Interviewer: What surface does this minibinder cover on bacterial adenylosuccinate synthetase?

Target: MIISVKSKSLSNVCTSIDEVLGVAKAYTTRVGGGPFPTELEDATGEMLREHGGEYGATTGRARRCGWLDLIVLKHAVRVNGLTGLVITKLDVLDGLDGVSVCVGYRYGGKVLTEFPKEMTILEQCQPVYEQFDGWRGTAGVRDFQKLPDNAKAYLKMIEERLNVPIVIVSTGQDRDDTVFLKDLR

Starting binder: QEIPYIKDALELVLEKVLEFKKSDEKVKVINTEDYSIILSKDDKYIYALFMLGSFGFLFIFRN

Predicted complex (target, then binder):
Amino acid sequence: MIISVKSKSLSNVCTSIDEVLGVAKAYTTRVGGGPFPTELEDATGEMLREHGGEYGATTGRARRCGWLDLIVLKHAVRVNGLTGLVITKLDVLDGLDGVSVCVGYRYGGKVLTEFPKEMTILEQCQPVYEQFDGWRGTAGVRDFQKLPDNAKAYLKMIEERLNVPIVIVSTGQDRDDTVFLKDLR
Amino acid sequence: QEIPYIKDALELVLEKVLEFKKSDEKVKVINTEDYSIILSKDDKYIYALFMLGSFGFLFIFRN
């Protein structure tokens, strides 16, 4: 479940990893430029930024925000051999009427389901979204059974589409605002 | 700047974890232009969260 690293040397630490645990926000952000197919430049994107505090810690520069992109996450799972996921900032999505998730990229007349090798292809991709009903009341939740049904459906969808268990969900800035999801594995 | 690889993230994190292990601090935040590292520890473990944008890795080391 948790990556355990034991060693006083760099090479020994790398070879002792039995499990790989990825961490993803419940939505997508970027600090720098470059292609961002799910980017939101509207009121919803501004809400994610404000509620998520998506500003540079030093510069105060606004971060680019958008919907979750399963094509990027699927690629991250594959190339890193991830065996579990931590989902953070689920509370930031509270209060939206609906939540979109990118499940493919439209490129020309085709829908790609894998992350493209070329940035020039990614620049021309349009997100294919699947829609989910919104929810309220994940902020500060520490017990899975107290999560709203629609939030559980969102998390279950991520887990099913990536075929990797979600083992931890963070629901706030407080360290104790954490849900452990053993039963979802 | 895109999807970090776990090996590259681990290389960045390890030096900071070793320094943190020796310190009296219980929490340390390291922000760069591109990535951040959040360290915390209890009696048994040191937790290192590496983030690049919206994606990252949680590493757990024995204290």

Designer: A largely hydrophobic strand, which pairs with the binder's fourth strand, and the helices and loops around it. Every structure and outcome here comes from a computed model of the interface, not a measurement.

Interviewer: Each candidate carries substitutions in the best binder so far, the parent. M51, in strand 3, rests on target V23. How does M51L affect the favourability of binding?

Designer: It is predicted to fall sharply. Leucine only grazes V23, and binder F55 loses that contact too. Methionine's longer reach probably matters.

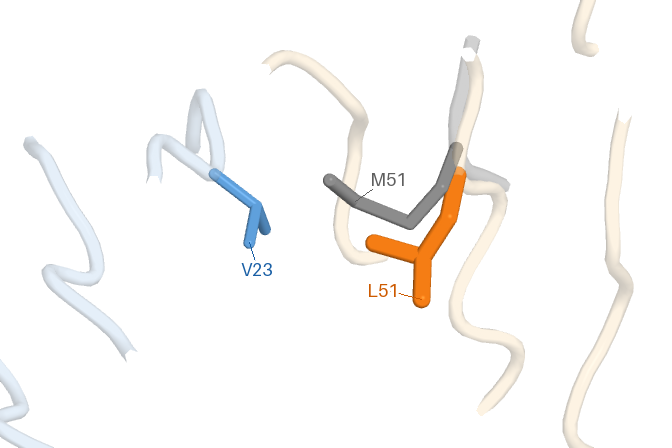
M51L beside target V23, with the old side chain gray, the new one orange and the target blue. Only one of the repeated predictions is pictured each time, with dashes for its possible hydrogen bonds; the text goes by what most predictions agree on, which may be fewer bonds.

Interviewer: In strand 4, F55 touches target V23, L73, A76 and L82, while G56 hydrogen-bonds to V23's backbone. Does F55L with G56Y help or harm?

Designer: It harms predicted binding badly, leaving no reliable pose. Tyrosine may crowd the paired strands, but either substitution could be responsible.

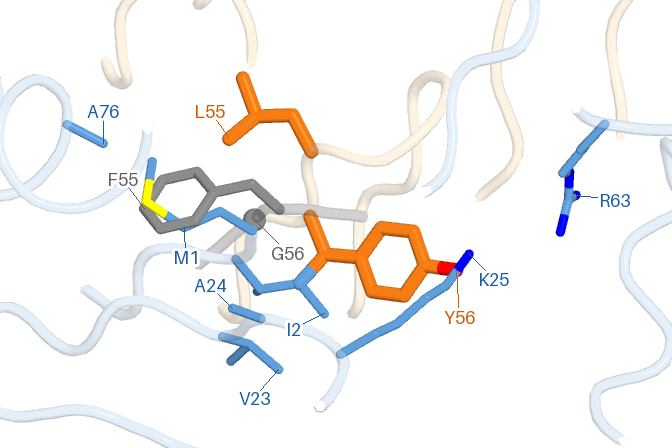
F55L and G56Y with target V23, A24, K25 and A76.

Interviewer: Loop residue E2 brushes target R30, and I6, in the helix, lies against target V20 and N80. Is E2N with I6L better, worse or a tie?

Designer: Worse, by prediction. N2 contacts R30 and bonds to target V31's backbone. L6 keeps its backbone bond to N80 but stops packing there, which may outweigh those gains.

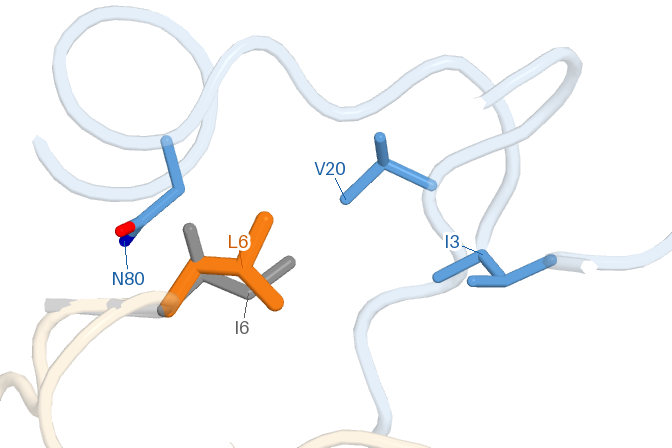
I6L with target I3, V20 and N80.

Interviewer: L49, in strand 3, also touches target V23. Is L49F worth it?

Designer: Probably not; predicted binding drops steeply. Phenylalanine still reaches V23, but the binder shifts and its F55 loses V23. The rigid ring seems too bulky.

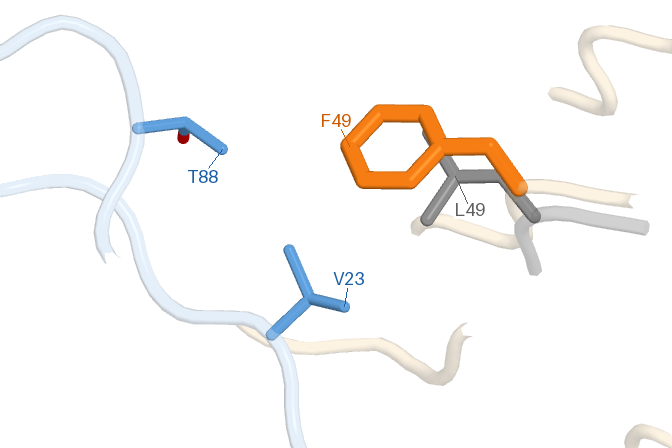
L49F with target V23 and T88.

Interviewer: E11, in the helix, has no lasting target contact. Does E11K give better affinity than the parent?

Designer: Yes, better predicted affinity, so this becomes the parent. K11 has no steady partner either, though binder R62 now meets target D18. The contacts offer no direct explanation.

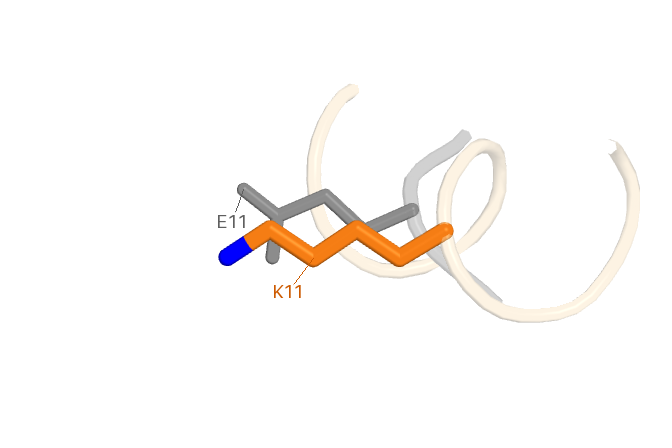
E11K, with no target residue close enough to draw.

Interviewer: F55 now touches target A24 as well, and G56 still pairs with target V23. Which way does F55L with G56P push binding?

Designer: Far downward in the model, with no dependable pose. Proline lacks the amide hydrogen used in strand pairing, a plausible cause, though losing the ring may contribute.

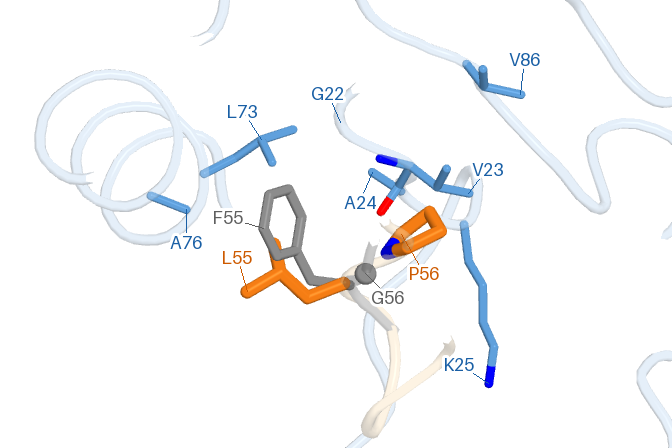
F55L and G56P laid onto the parent's pose, near target V23, A24, L73 and A76.

Interviewer: E2 now forms a salt bridge with target R30, and L49 touches target V23. What does E2D with L49K do to the favourability of binding?

Designer: Little, as predicted, so the parent stays. Aspartate keeps the bridge, and lysine reaches V23, presumably with a flexible stem that fits where phenylalanine struggles.

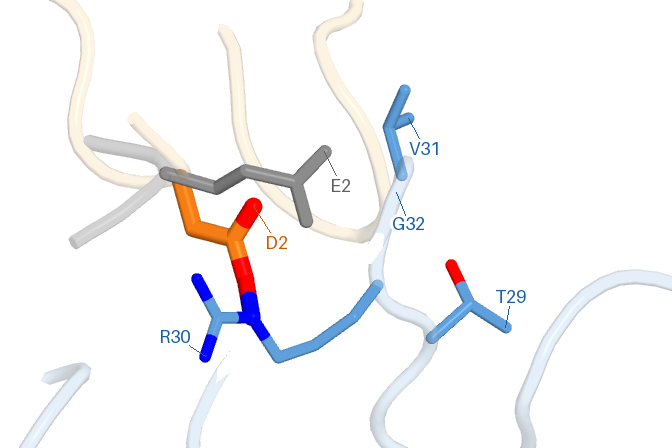
E2D with target T29, R30 and V31.

Interviewer: I6 sits against target V20 and N80. Plainly, does I6V help or harm?

Designer: It greatly harms predicted binding. Valine keeps N80 but loses V20, as does binder F59. With the leucine candidate, this suggests that isoleucine's length and branching both count.

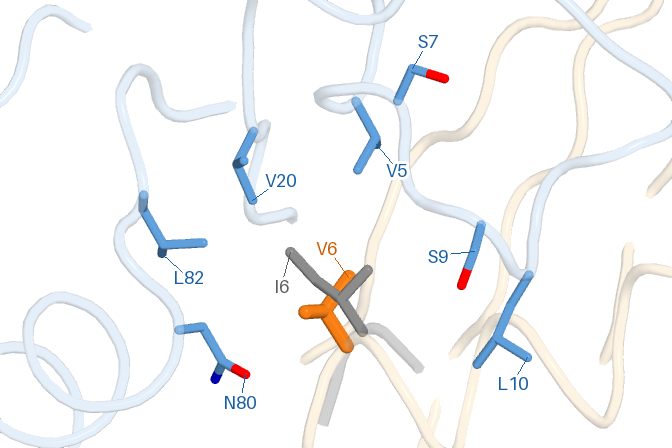
I6V with target V20, N80 and L82.

Interviewer: F55 spans the target's strand and helix, and F57 touches target V20, N80 and L82. How would you tag F55L with F57W?

Designer: Far worse, computationally. Tryptophan adds target M1, I2 and G22, but L55 retains only A24, and binder P4 loses its bond to N80. The added bulk apparently cannot replace what is lost.

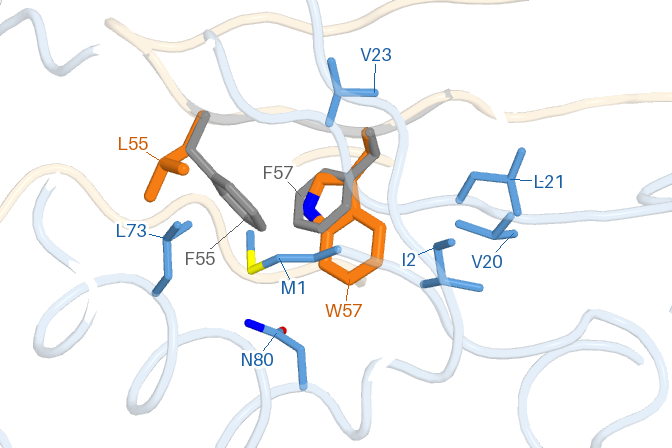
F55L and F57W with target M1, V20, V23, L73 and N80.

Interviewer: F59, further along strand 4, covers target V20. Is F59E worth making?

Designer: Probably not; a large loss is predicted, and the pose becomes uncertain. Burying a charge against valine is likely costly.

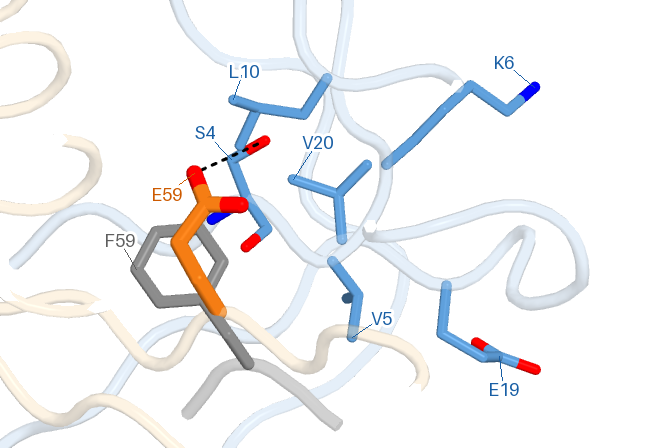
F59E with target V5, E19 and V20.

Interviewer: G56 pairs with target V23, and F57 contacts target V20, N80 and L82. Does G56L with F57V beat the parent's affinity?

Designer: No, predicted affinity is much poorer, without a trustworthy pose. Every candidate replacing G56 fares this way, suggesting little room there, though none changes it alone.

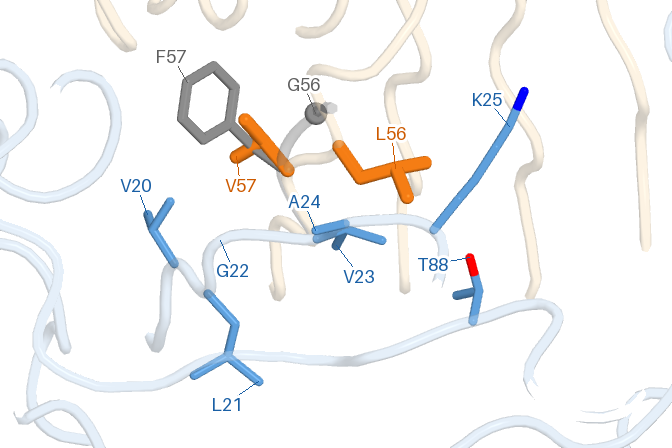
G56L and F57V laid onto the parent's pose, along target V20 to K25.

Interviewer: N31, in strand 1, touches target A57, while L52, in strand 3, skims target V31. Where does N31D with L52H push binding?

Designer: Upward in the prediction, and both carry forward. D31 keeps A57, H52 settles against V31, and binder F61 gains target C14. Histidine's closer fit may help, but its share cannot be separated.

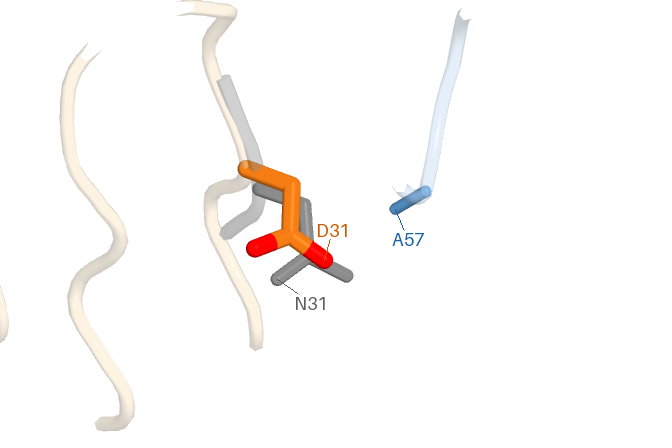
N31D beside target A57.

Interviewer: D42, in strand 2, has no steady partner, and Y45, in strand 3, hardly reaches target D18. How does binding respond to D42N with Y45R?

Designer: Its computed favourability rises, making this the parent. Neither position gains contacts, and binder F61 loses target C14. A more positive charge may suit the acidic D18 nearby.

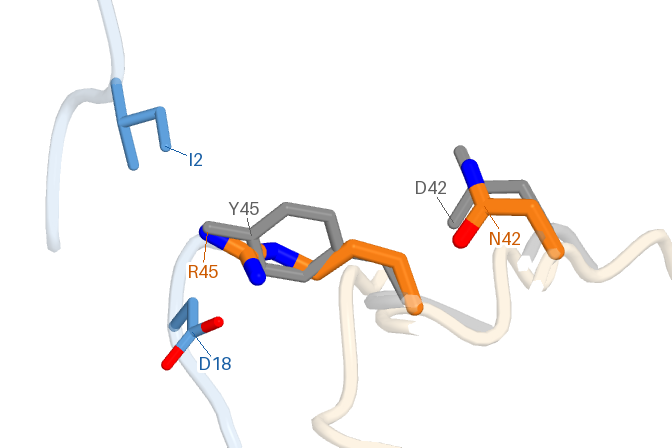
D42N and Y45R with target I2 and D18.

Interviewer: L14, in the helix, has no persistent contact in this parent. Does L14E help or harm?

Designer: Neither, really, in the model, so leucine stays. Glutamate only brushes target C14, perhaps leaving its charge in water.

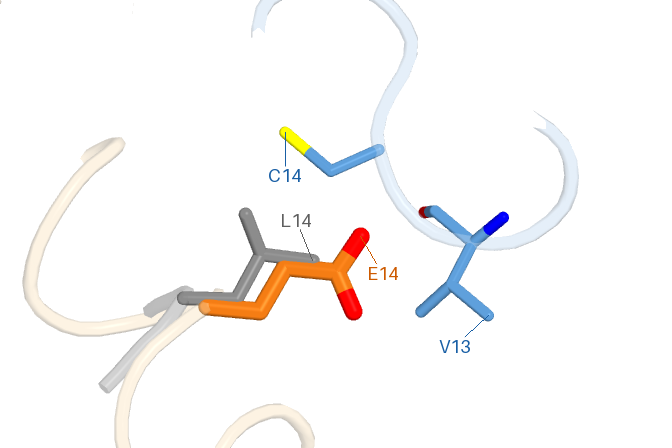
L14E with target V13 and C14.

Interviewer: R45 grazes target D18, while loop residue S54 nestles against target K25, T28 and T29. Is R45V with S54N better, worse or tied?

Designer: Much worse, by prediction. V45 loses D18. N54 keeps backbone bonds to K25 and T29 but packs only against T28, and binder G53 loses its bond to K25. The turn may need a small residue, though removing arginine could also hurt.

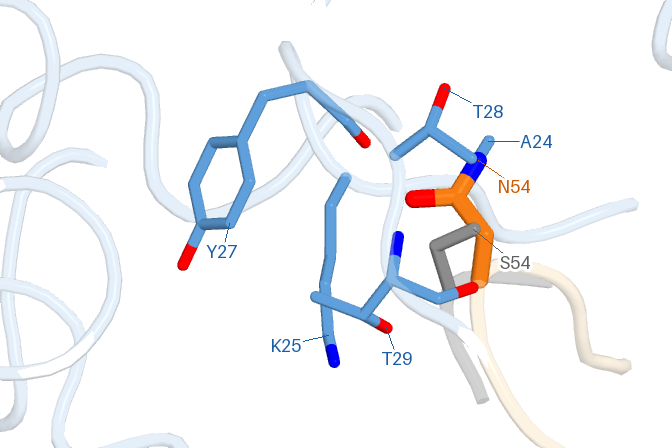
S54N with target K25, Y27, T28 and T29.

Interviewer: I38, in strand 2, makes no stable target contact. Is I38T worthwhile?

Designer: Probably, yes. A gain is predicted, and it is kept. Threonine has no steady contact either, but binder L14 and V17 now meet target V13, and L14 also meets C14. Perhaps the binder's helix settles differently.

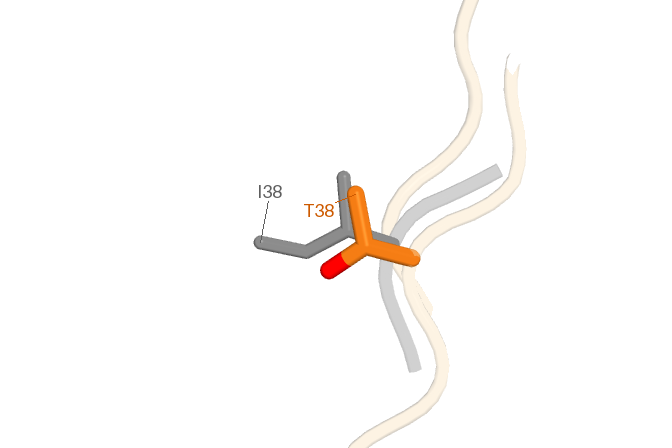
I38T, with no target residue near enough to show.

Interviewer: E2 lightly touches target R30 here, and F57 rests on target N80 and L82. Does E2D with F57I improve affinity?

Designer: No, predicted affinity is about equal, so the parent stands. D2 forms a salt bridge with R30, possibly offsetting looser packing by binder I57 and F55.

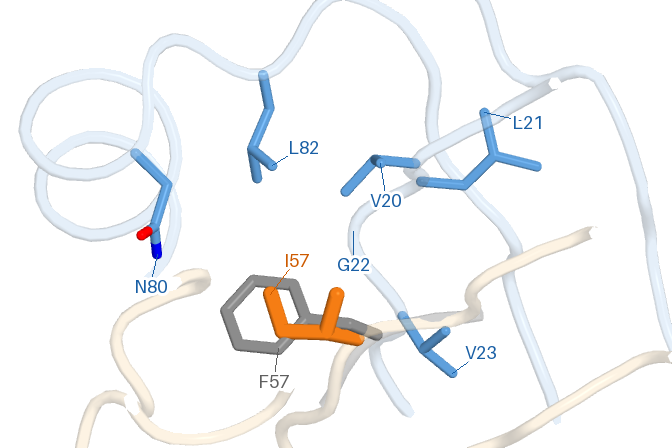
F57I with target V20, V23, N80 and L82.

Interviewer: Which design comes out best?

Designer: The one carrying E11K, N31D, I38T, D42N, Y45R and L52H. It has a confidently modelled interface and is predicted to bind far better than the start.

Final binder: QEIPYIKDALKLVLEKVLEFKKSDEKVKVIDTEDYSITLSKNDKRIYALFMHGSFGFLFIFRN

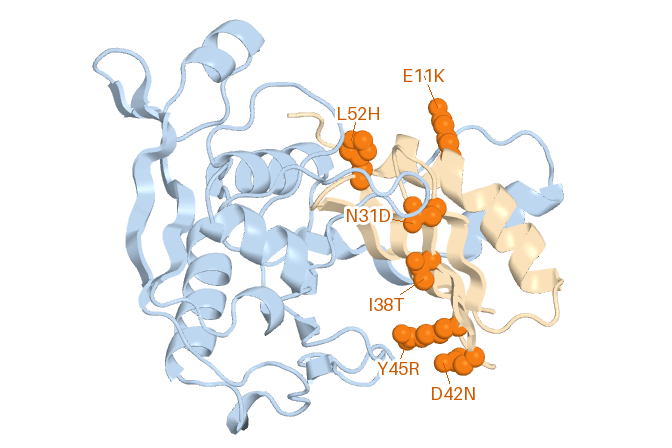
The final complex, with the target pale blue, the binder pale orange and substituted side chains as orange spheres.

Interviewer: What does this target want from a binder?

Designer: The predictions favor backbone pairing through binder G56, L58 and I60, flanked by closely fitted hydrophobic side chains. That means methionine at 51 against target V23, phenylalanine at 55 between the target's strand and helix, and isoleucine at 6 and phenylalanine at 59 over target V20. Small residues appear preferable at 54 and 56, although the evidence there, as at 55, comes from paired substitutions.

They disfavor a negative charge at 59, a ring at 49 and shorter side chains at 6 or 51. The predicted gains come from leaving that core intact and adjusting its surroundings, including positions with little direct target contact.